A binder for this site on bacterial riboflavin synthase faces a mixed chemical problem. Leucines, methionines and a tyrosine spread across helix and loops, with arginines among them, so the binder must cover greasy surface while accommodating positive charge. All structures and binding effects described here are predicted by computer, and none has been measured at the bench.

The target sequence is: MFTGLIETVGELVSIEKRGASGSLTVKTSLPLDEVAIGASIAINGACLTVVRKGGGAVTFDISPETIDRTGFKNLKSGSPVNMERAMRLSDRLDGHLVSGHVDCVATVIERREVAGNIVFSFRFPPQYGKYIAAKGSVAIDGISLTVNSAGPDSFSINVIPHTAAKTTLIGKRVGDEVNIETDLLCRYLERLLAGRETGGEGVTLDLLAKTGFL

The starting design, a helical minibinder of 93 residues, is: SREERDLVELHRRMRRMVEEYDDIEELKRAFRRAARELGGPATEEFAEAMVETFDSLEVMREIFRAIKEDGYSEEEQVYILRFLAKRLRELQQ

Folding the sequences together gives this model.
Amino acid sequence: MFTGLIETVGELVSIEKRGASGSLTVKTSLPLDEVAIGASIAINGACLTVVRKGGGAVTFDISPETIDRTGFKNLKSGSPVNMERAMRLSDRLDGHLVSGHVDCVATVIERREVAGNIVFSFRFPPQYGKYIAAKGSVAIDGISLTVNSAGPDSFSINVIPHTAAKTTLIGKRVGDEVNIETDLLCRYLERLLAGRETGGEGVTLDLLAKTGFL
Amino acid sequence: SREERDLVELHRRMRRMVEEYDDIEELKRAFRRAARELGGPATEEFAEAMVETFDSLEVMREIFRAIKEDGYSEEEQVYILRFLAKRLRELQQ
């Protein structure tokens, strides 16, 4: 499990497919003496397992399916990647919980500077629209961010310069792809209510409160 | 650590109990008893959060099954359960 607070931006060395398996190697400033073989690290919000380390780099196993279904398919040697080490069970649970399981890929459709901040807009597959709401949380390339506005197949974020500069967001441009993970709370709530009497009308927090579910 | 092991053990017991019990109030009492037997403030806090947040046996069964079906490790399932309980209570305030 992860927080969505990026620790460092690494540099992609290589992505290699080898039959039914693949590997991803990243150059990083993470203290590798603290990184165990078999540990989990989120790379652009995808939870990957460390299989080798040395020489300032970490290598992960990654399936060809994961490469093809995520923004990894577009990365090249030298590409920046967001990195976050997994939380320990003893850590305090504050803010957003990020699983490291990417739900979909979104495309940047707008980038503009507004009053010193950067506004990004993204287009995403509409089936995820029920999980993305204004003032809610979303993870973008593993970065936990608050949704500014949302439509049926798009949403926007308002990013302060510090967050942009400390992550891969600073370099994202219109047409670029990003990994998206929706809020776990929204996904489990929708799953729990799918069998209820509301049918196709969707479910609200007000309905949950009235039925005693919460 | 011992705290982490006790949280995982409490989760294992709760996962079994949600399938074995057919009464929500007996289940809640069993959660609290298991946490007291393991001891420590973290296990008692986890059990109490679950008991206070969920009031339906069927909902608890669905959550435990769904999290397991999603392929999370036992430690990750503890994170998810504690996070969900905390966030659902915050939404009620």

The binder meets the target mainly through its fourth and fifth helices. Each variant is compared with the parent, meaning the best design up to that point.

Changing binder glutamate 62 to aspartate, in helix 4, raises predicted affinity. The glutamate only grazes target Leu192, whereas the aspartate rests against target Arg191 and forms a salt bridge with it. Binder Asp70 meanwhile switches from Arg191 to target Arg187. The shorter acid may help by letting each arginine have its own partner. Asp62 is carried forward.

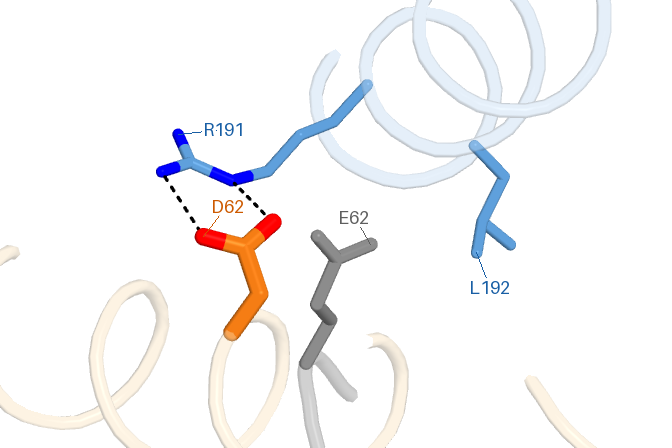
Binder glutamate 62 (gray) to aspartate (orange), with target Arg191 and Leu192 in blue. Throughout, dashed lines are the polar contacts of just the one model drawn; the discussion ignores those that don't recur across predictions.

With leucine 84 changed to arginine in helix 5, predicted affinity falls steeply. The leucine nestles against target Tyr188 and Leu189, but the variant cannot be placed on the target with any confidence, so its contacts are unknown. A likely cause is the cost of burying a charge in a hydrophobic patch. The parent stays.

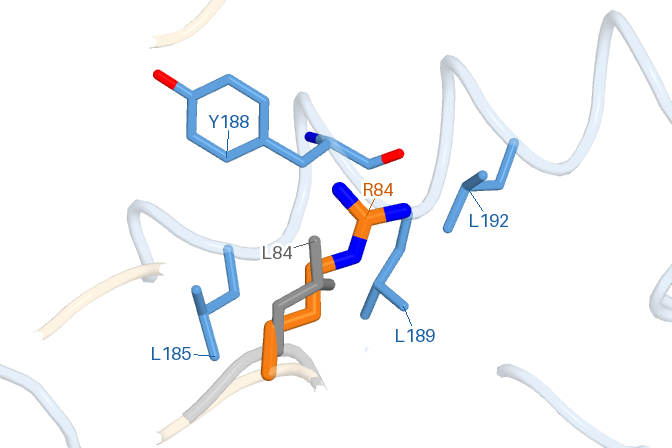
Leucine 84 to arginine, overlaid on the parent's pose, with target Leu185, Tyr188, Leu189 and Leu192.

In helix 1, glutamate 4 to methionine leaves predicted affinity about level. Both side chains touch target Leu89, but methionine gives up the hydrogen bond to its backbone. Contacts elsewhere come and go, perhaps cancelling out, and the edit is not kept.

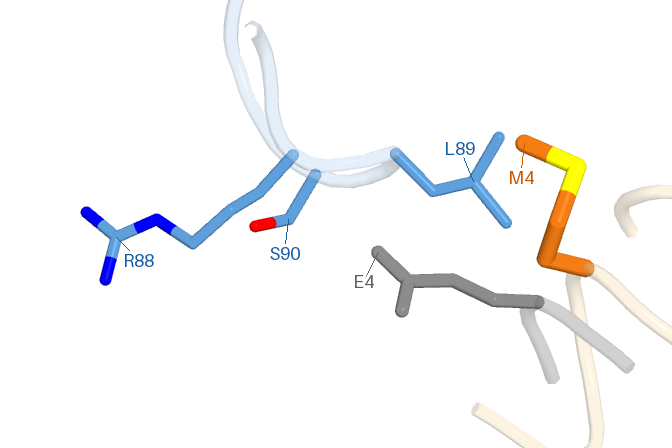
Glutamate 4 to methionine, beside target Arg88, Leu89 and Ser90.

Aspartate 62 to histidine is predicted to diminish binding. Histidine lies against target Arg191 and Leu192 and hydrogen-bonds to the Arg191 backbone, but the salt bridge is gone, and binder Asp70 returns from target Arg187 to Arg191. This suggests that a well-placed negative charge is worth more here than extra contact. Asp62 remains.

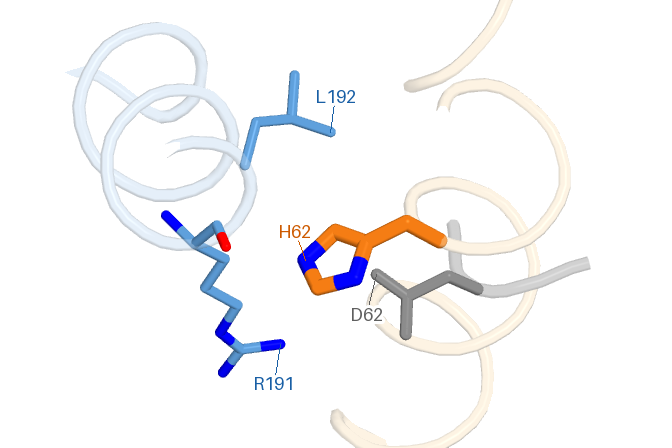
Aspartate 62 to histidine, with target Arg191 and Leu192.

Isoleucine 67 to arginine, in helix 4, comes out far behind in the prediction. Either residue contacts target Tyr188, but in the variant binder Asp62 loses its salt bridge and Asp70 trades target Arg187 for Arg191. An added positive charge plausibly upsets the pairing between the binder's acids and the target's arginines. The edit is dropped.

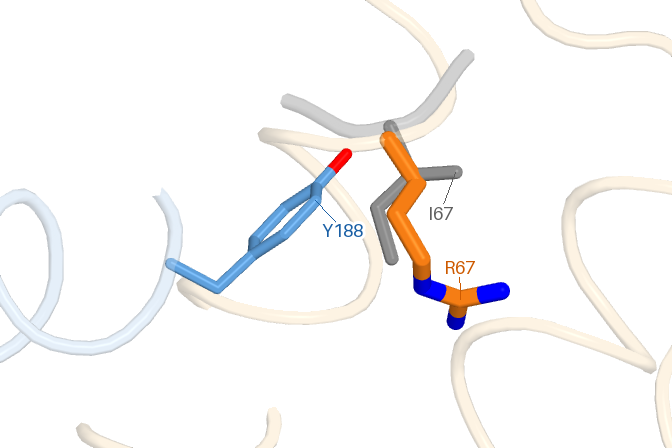
Isoleucine 67 to arginine, next to target Tyr188.

Isoleucine 67 to methionine is predicted to boost binding. The partner is still target Tyr188, and a flexible, unbranched, sulfur-containing chain may fit its ring better. Farther away, binder Thr53 gains contact with target Leu192 and a backbone hydrogen bond to Arg196, while binder Asp55 forms a salt bridge with that arginine. Some helix 5 contacts fade, so the benefit may partly reflect a shift in how the binder sits. Met67 joins the parent.

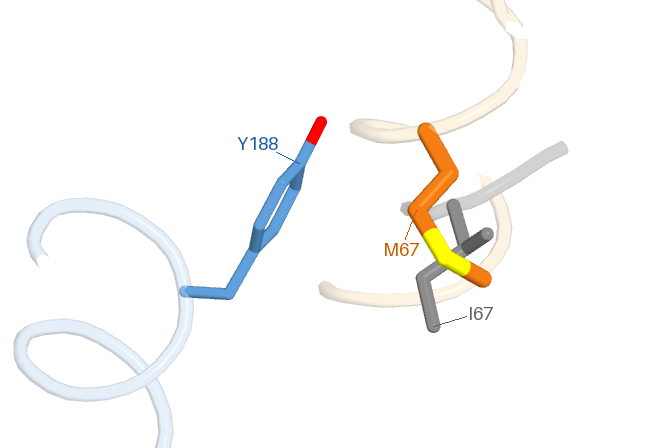
Isoleucine 67 to methionine, next to target Tyr188.

On changing glutamate 4 to threonine, predicted affinity falls. Threonine still touches target Leu89 but makes no hydrogen bond to its backbone. Methionine loses the same bond without penalty, so that loss alone does not explain the result. Glu4 stays.

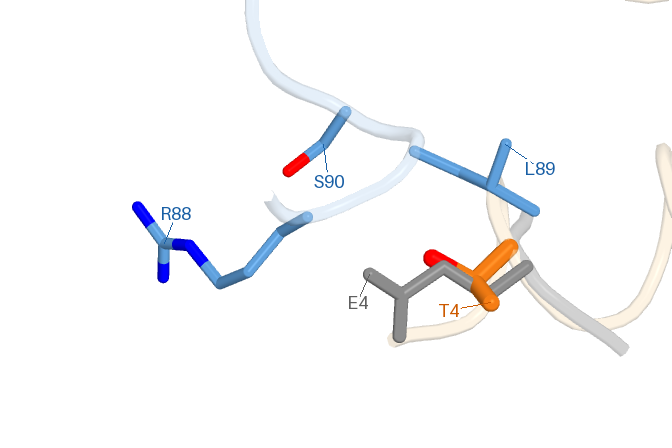
Glutamate 4 to threonine, beside target Arg88, Leu89 and Ser90.

Arginine 82 to tryptophan, in helix 5, comes out ahead in the prediction. The arginine hydrogen-bonds to the backbone of target Leu89 and leans on Leu93, while the tryptophan settles against Leu89. A broad aromatic ring probably covers this loop leucine well enough to outweigh the lost bond. The parent now carries Trp82.

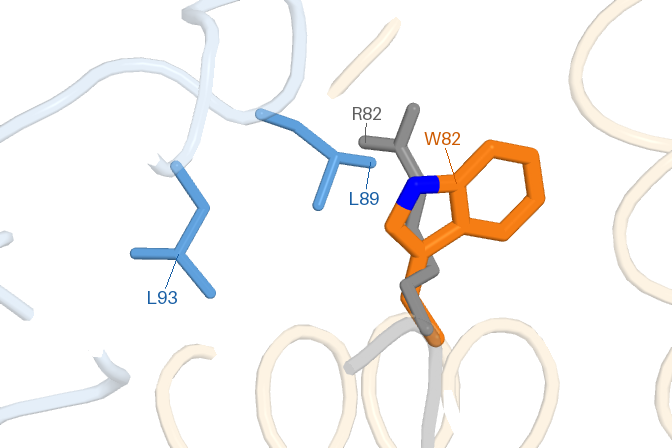
Arginine 82 to tryptophan, with target Leu89 and Leu93.

Leucine 84 to isoleucine lowers predicted affinity. In this parent the leucine reaches target Tyr188, Leu189 and Leu192. Isoleucine keeps Tyr188 and picks up Leu185, but lets go of Leu189 and Leu192. Since the two side chains are isomers, shape seems to matter here as well as hydrophobicity. Leu84 is retained.

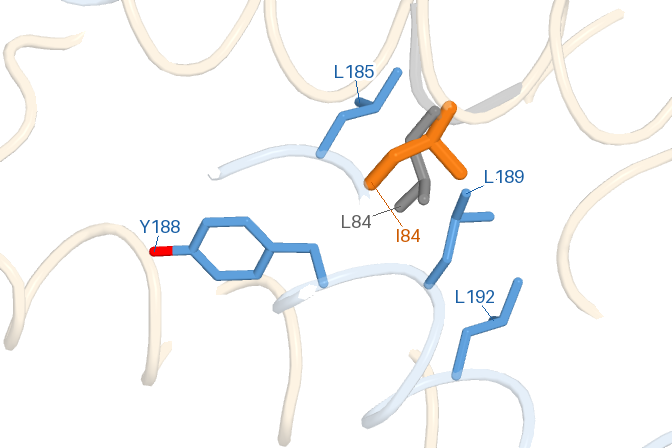
Leucine 84 to isoleucine, among target Leu185, Tyr188, Leu189 and Leu192.

In the loop before helix 4, aspartate 55 to tryptophan is predicted to diminish binding. The salt bridge to target Arg196 gives way to ring contact with Gly195 and Arg196, which apparently does not repay the lost charge pair. The parent keeps Asp55.

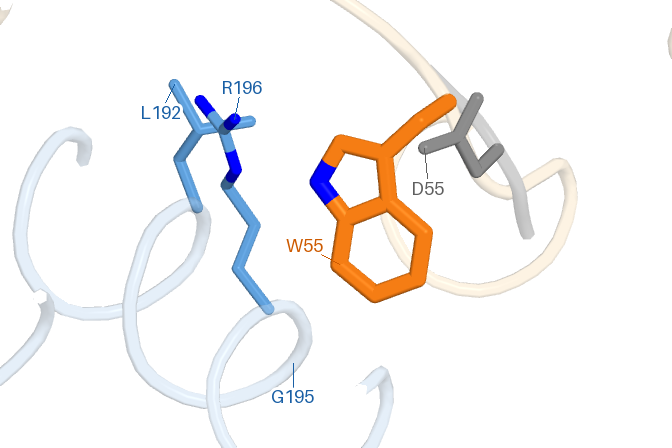
Aspartate 55 to tryptophan, near target Leu192, Gly195 and Arg196.

Tyrosine 79 to leucine, in helix 5, makes predicted affinity fall sharply. The tyrosine fits against target Met1, Met87, Arg88 and Leu89, and hydrogen-bonds to the backbones of Met87 and Leu89. Leucine preserves much of the greasy contact but loses Arg88 and the hydrogen bonds, and binder Glu76 loses its bond to target His101. This target loop appears to suit a ring with a polar tip, and Tyr79 stays.

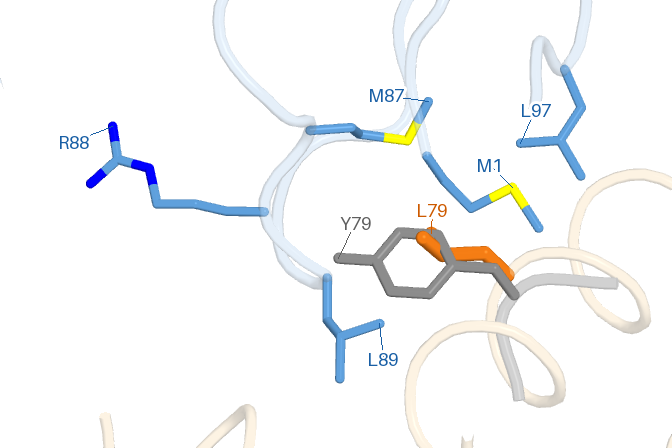
Tyrosine 79 to leucine, with target Met1, Met87, Arg88, Leu89 and Leu97.

Glutamate 4 to isoleucine comes out about even in the prediction. Unlike glutamate, which bonds to target Leu89, isoleucine makes no lasting contact with the target. Position 4 therefore seems to contribute little, and the threonine result remains unexplained. The parent is unchanged.

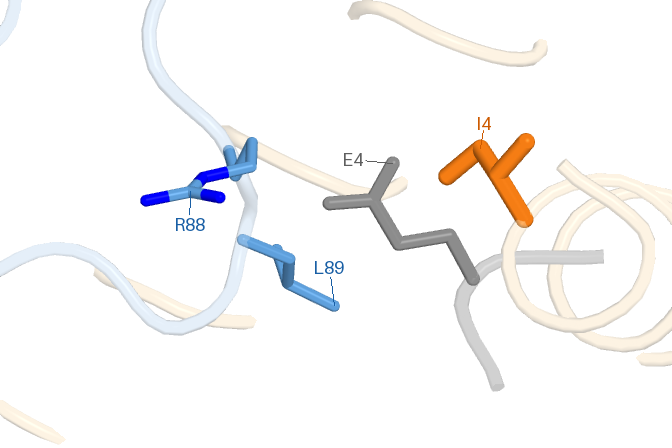
Glutamate 4 to isoleucine, with target Arg88 and Leu89.

Near the end of helix 5, leucine 91 to isoleucine comes out behind in the prediction. Leucine only brushes target Leu189, and isoleucine touches it more fully, so the local contacts do not explain the loss. Elsewhere, binder Trp82 slips from target Leu89 to Leu93, which may contribute. The edit is set aside.

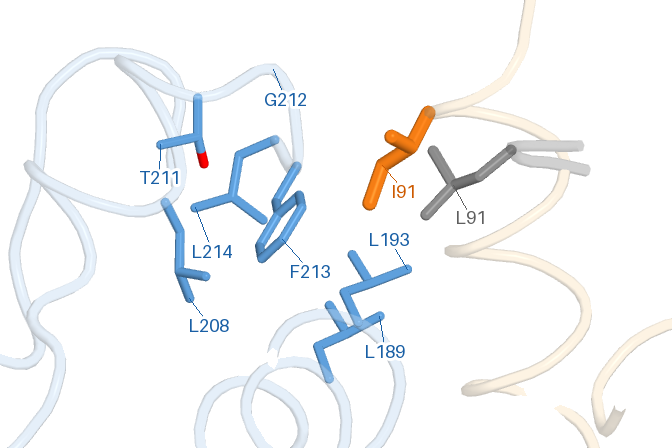
Leucine 91 to isoleucine, with target residues including Leu189, Leu193, Thr211 and Phe213.

Leucine 91 to phenylalanine is predicted to diminish binding greatly. The ring meets target Lys210 and Thr211 instead of Leu189. Binder Asp55 loses its salt bridge, Thr53 leaves target Leu192, and Trp82 again leaves target Leu89. Both replacements at position 91 may thus disturb the seating of the whole binder. Leu91 remains.

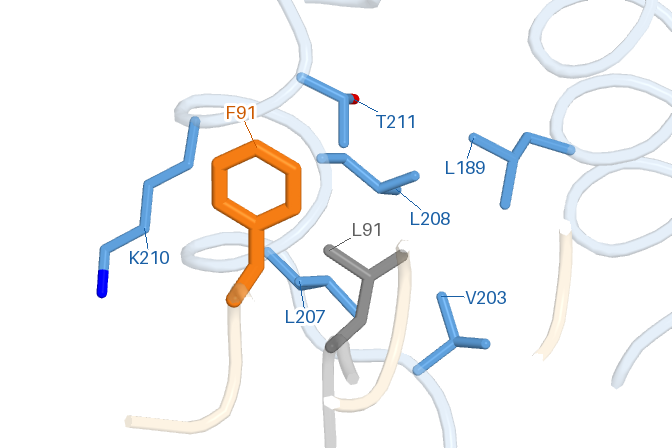
Leucine 91 to phenylalanine, with target residues including Leu189, Lys210 and Thr211.

When binder arginine 87 in helix 5 is changed to methionine, predicted affinity falls a long way. The arginine merely skims target Leu185, Leu189 and Phe213, while methionine makes fuller contact with Leu185 and Phe213. The cost may lie elsewhere, since binder Asp70 loses its salt bridge to target Arg187, Trp82 leaves target Leu89, and Phe83 leaves the target's own Met87. The edit is not adopted.

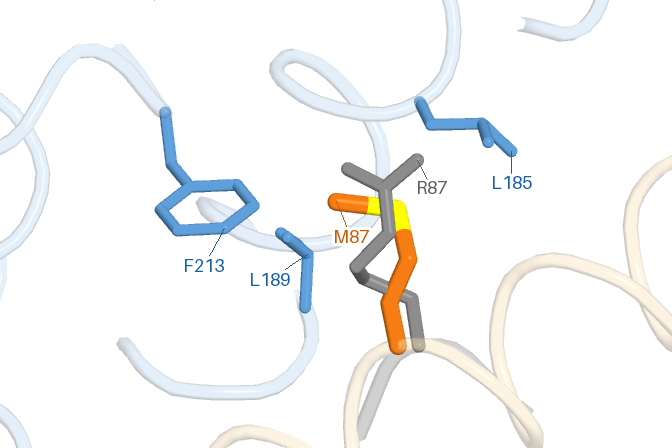
Binder arginine 87 to methionine, with target Leu185, Leu189 and Phe213.

The best design overall combines Asp62, Met67 and Trp82. It comes out far ahead of the start in the prediction, and its interface is modelled with confidence.

Its sequence is: SREERDLVELHRRMRRMVEEYDDIEELKRAFRRAARELGGPATEEFAEAMVETFDSLEVMRDIFRAMKEDGYSEEEQVYILWFLAKRLRELQQ

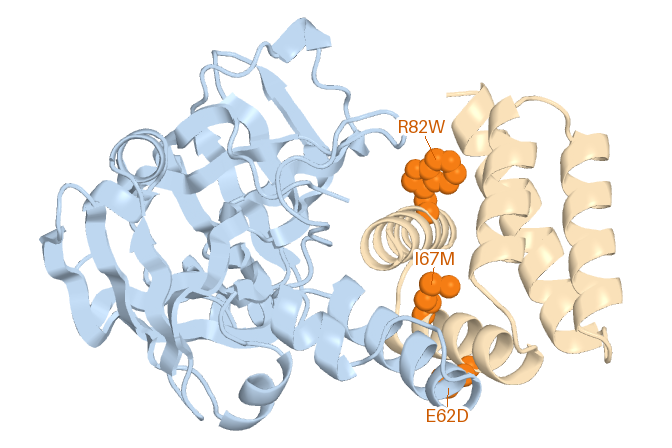
The final complex, with the target pale blue, the binder pale orange and the changed side chains Asp62, Met67 and Trp82 as orange spheres.

For this target, the predictions favor a closely fitted hydrophobic core bordered by acids. Binder Leu84 and a flexible, uncharged Met67 cover the target helix around Tyr188, supported by Ile80 and Phe83, whose roles are inferred from contacts alone. The target loop around Leu89 is best served by aromatics: a hydrogen-bonding tyrosine at binder position 79 and a tryptophan at 82. Binder aspartates at 55, 62 and the untested 70 pair with target Arg196, Arg191 and Arg187, respectively.

The predictions disfavor arginine at binder positions 67 and 84, branching close to the backbone at 84 and 91, and rings in place of the acids at 55 and 62. They also favor keeping binder Arg87 and Leu91, where a fuller local contact comes with losses elsewhere in the interface.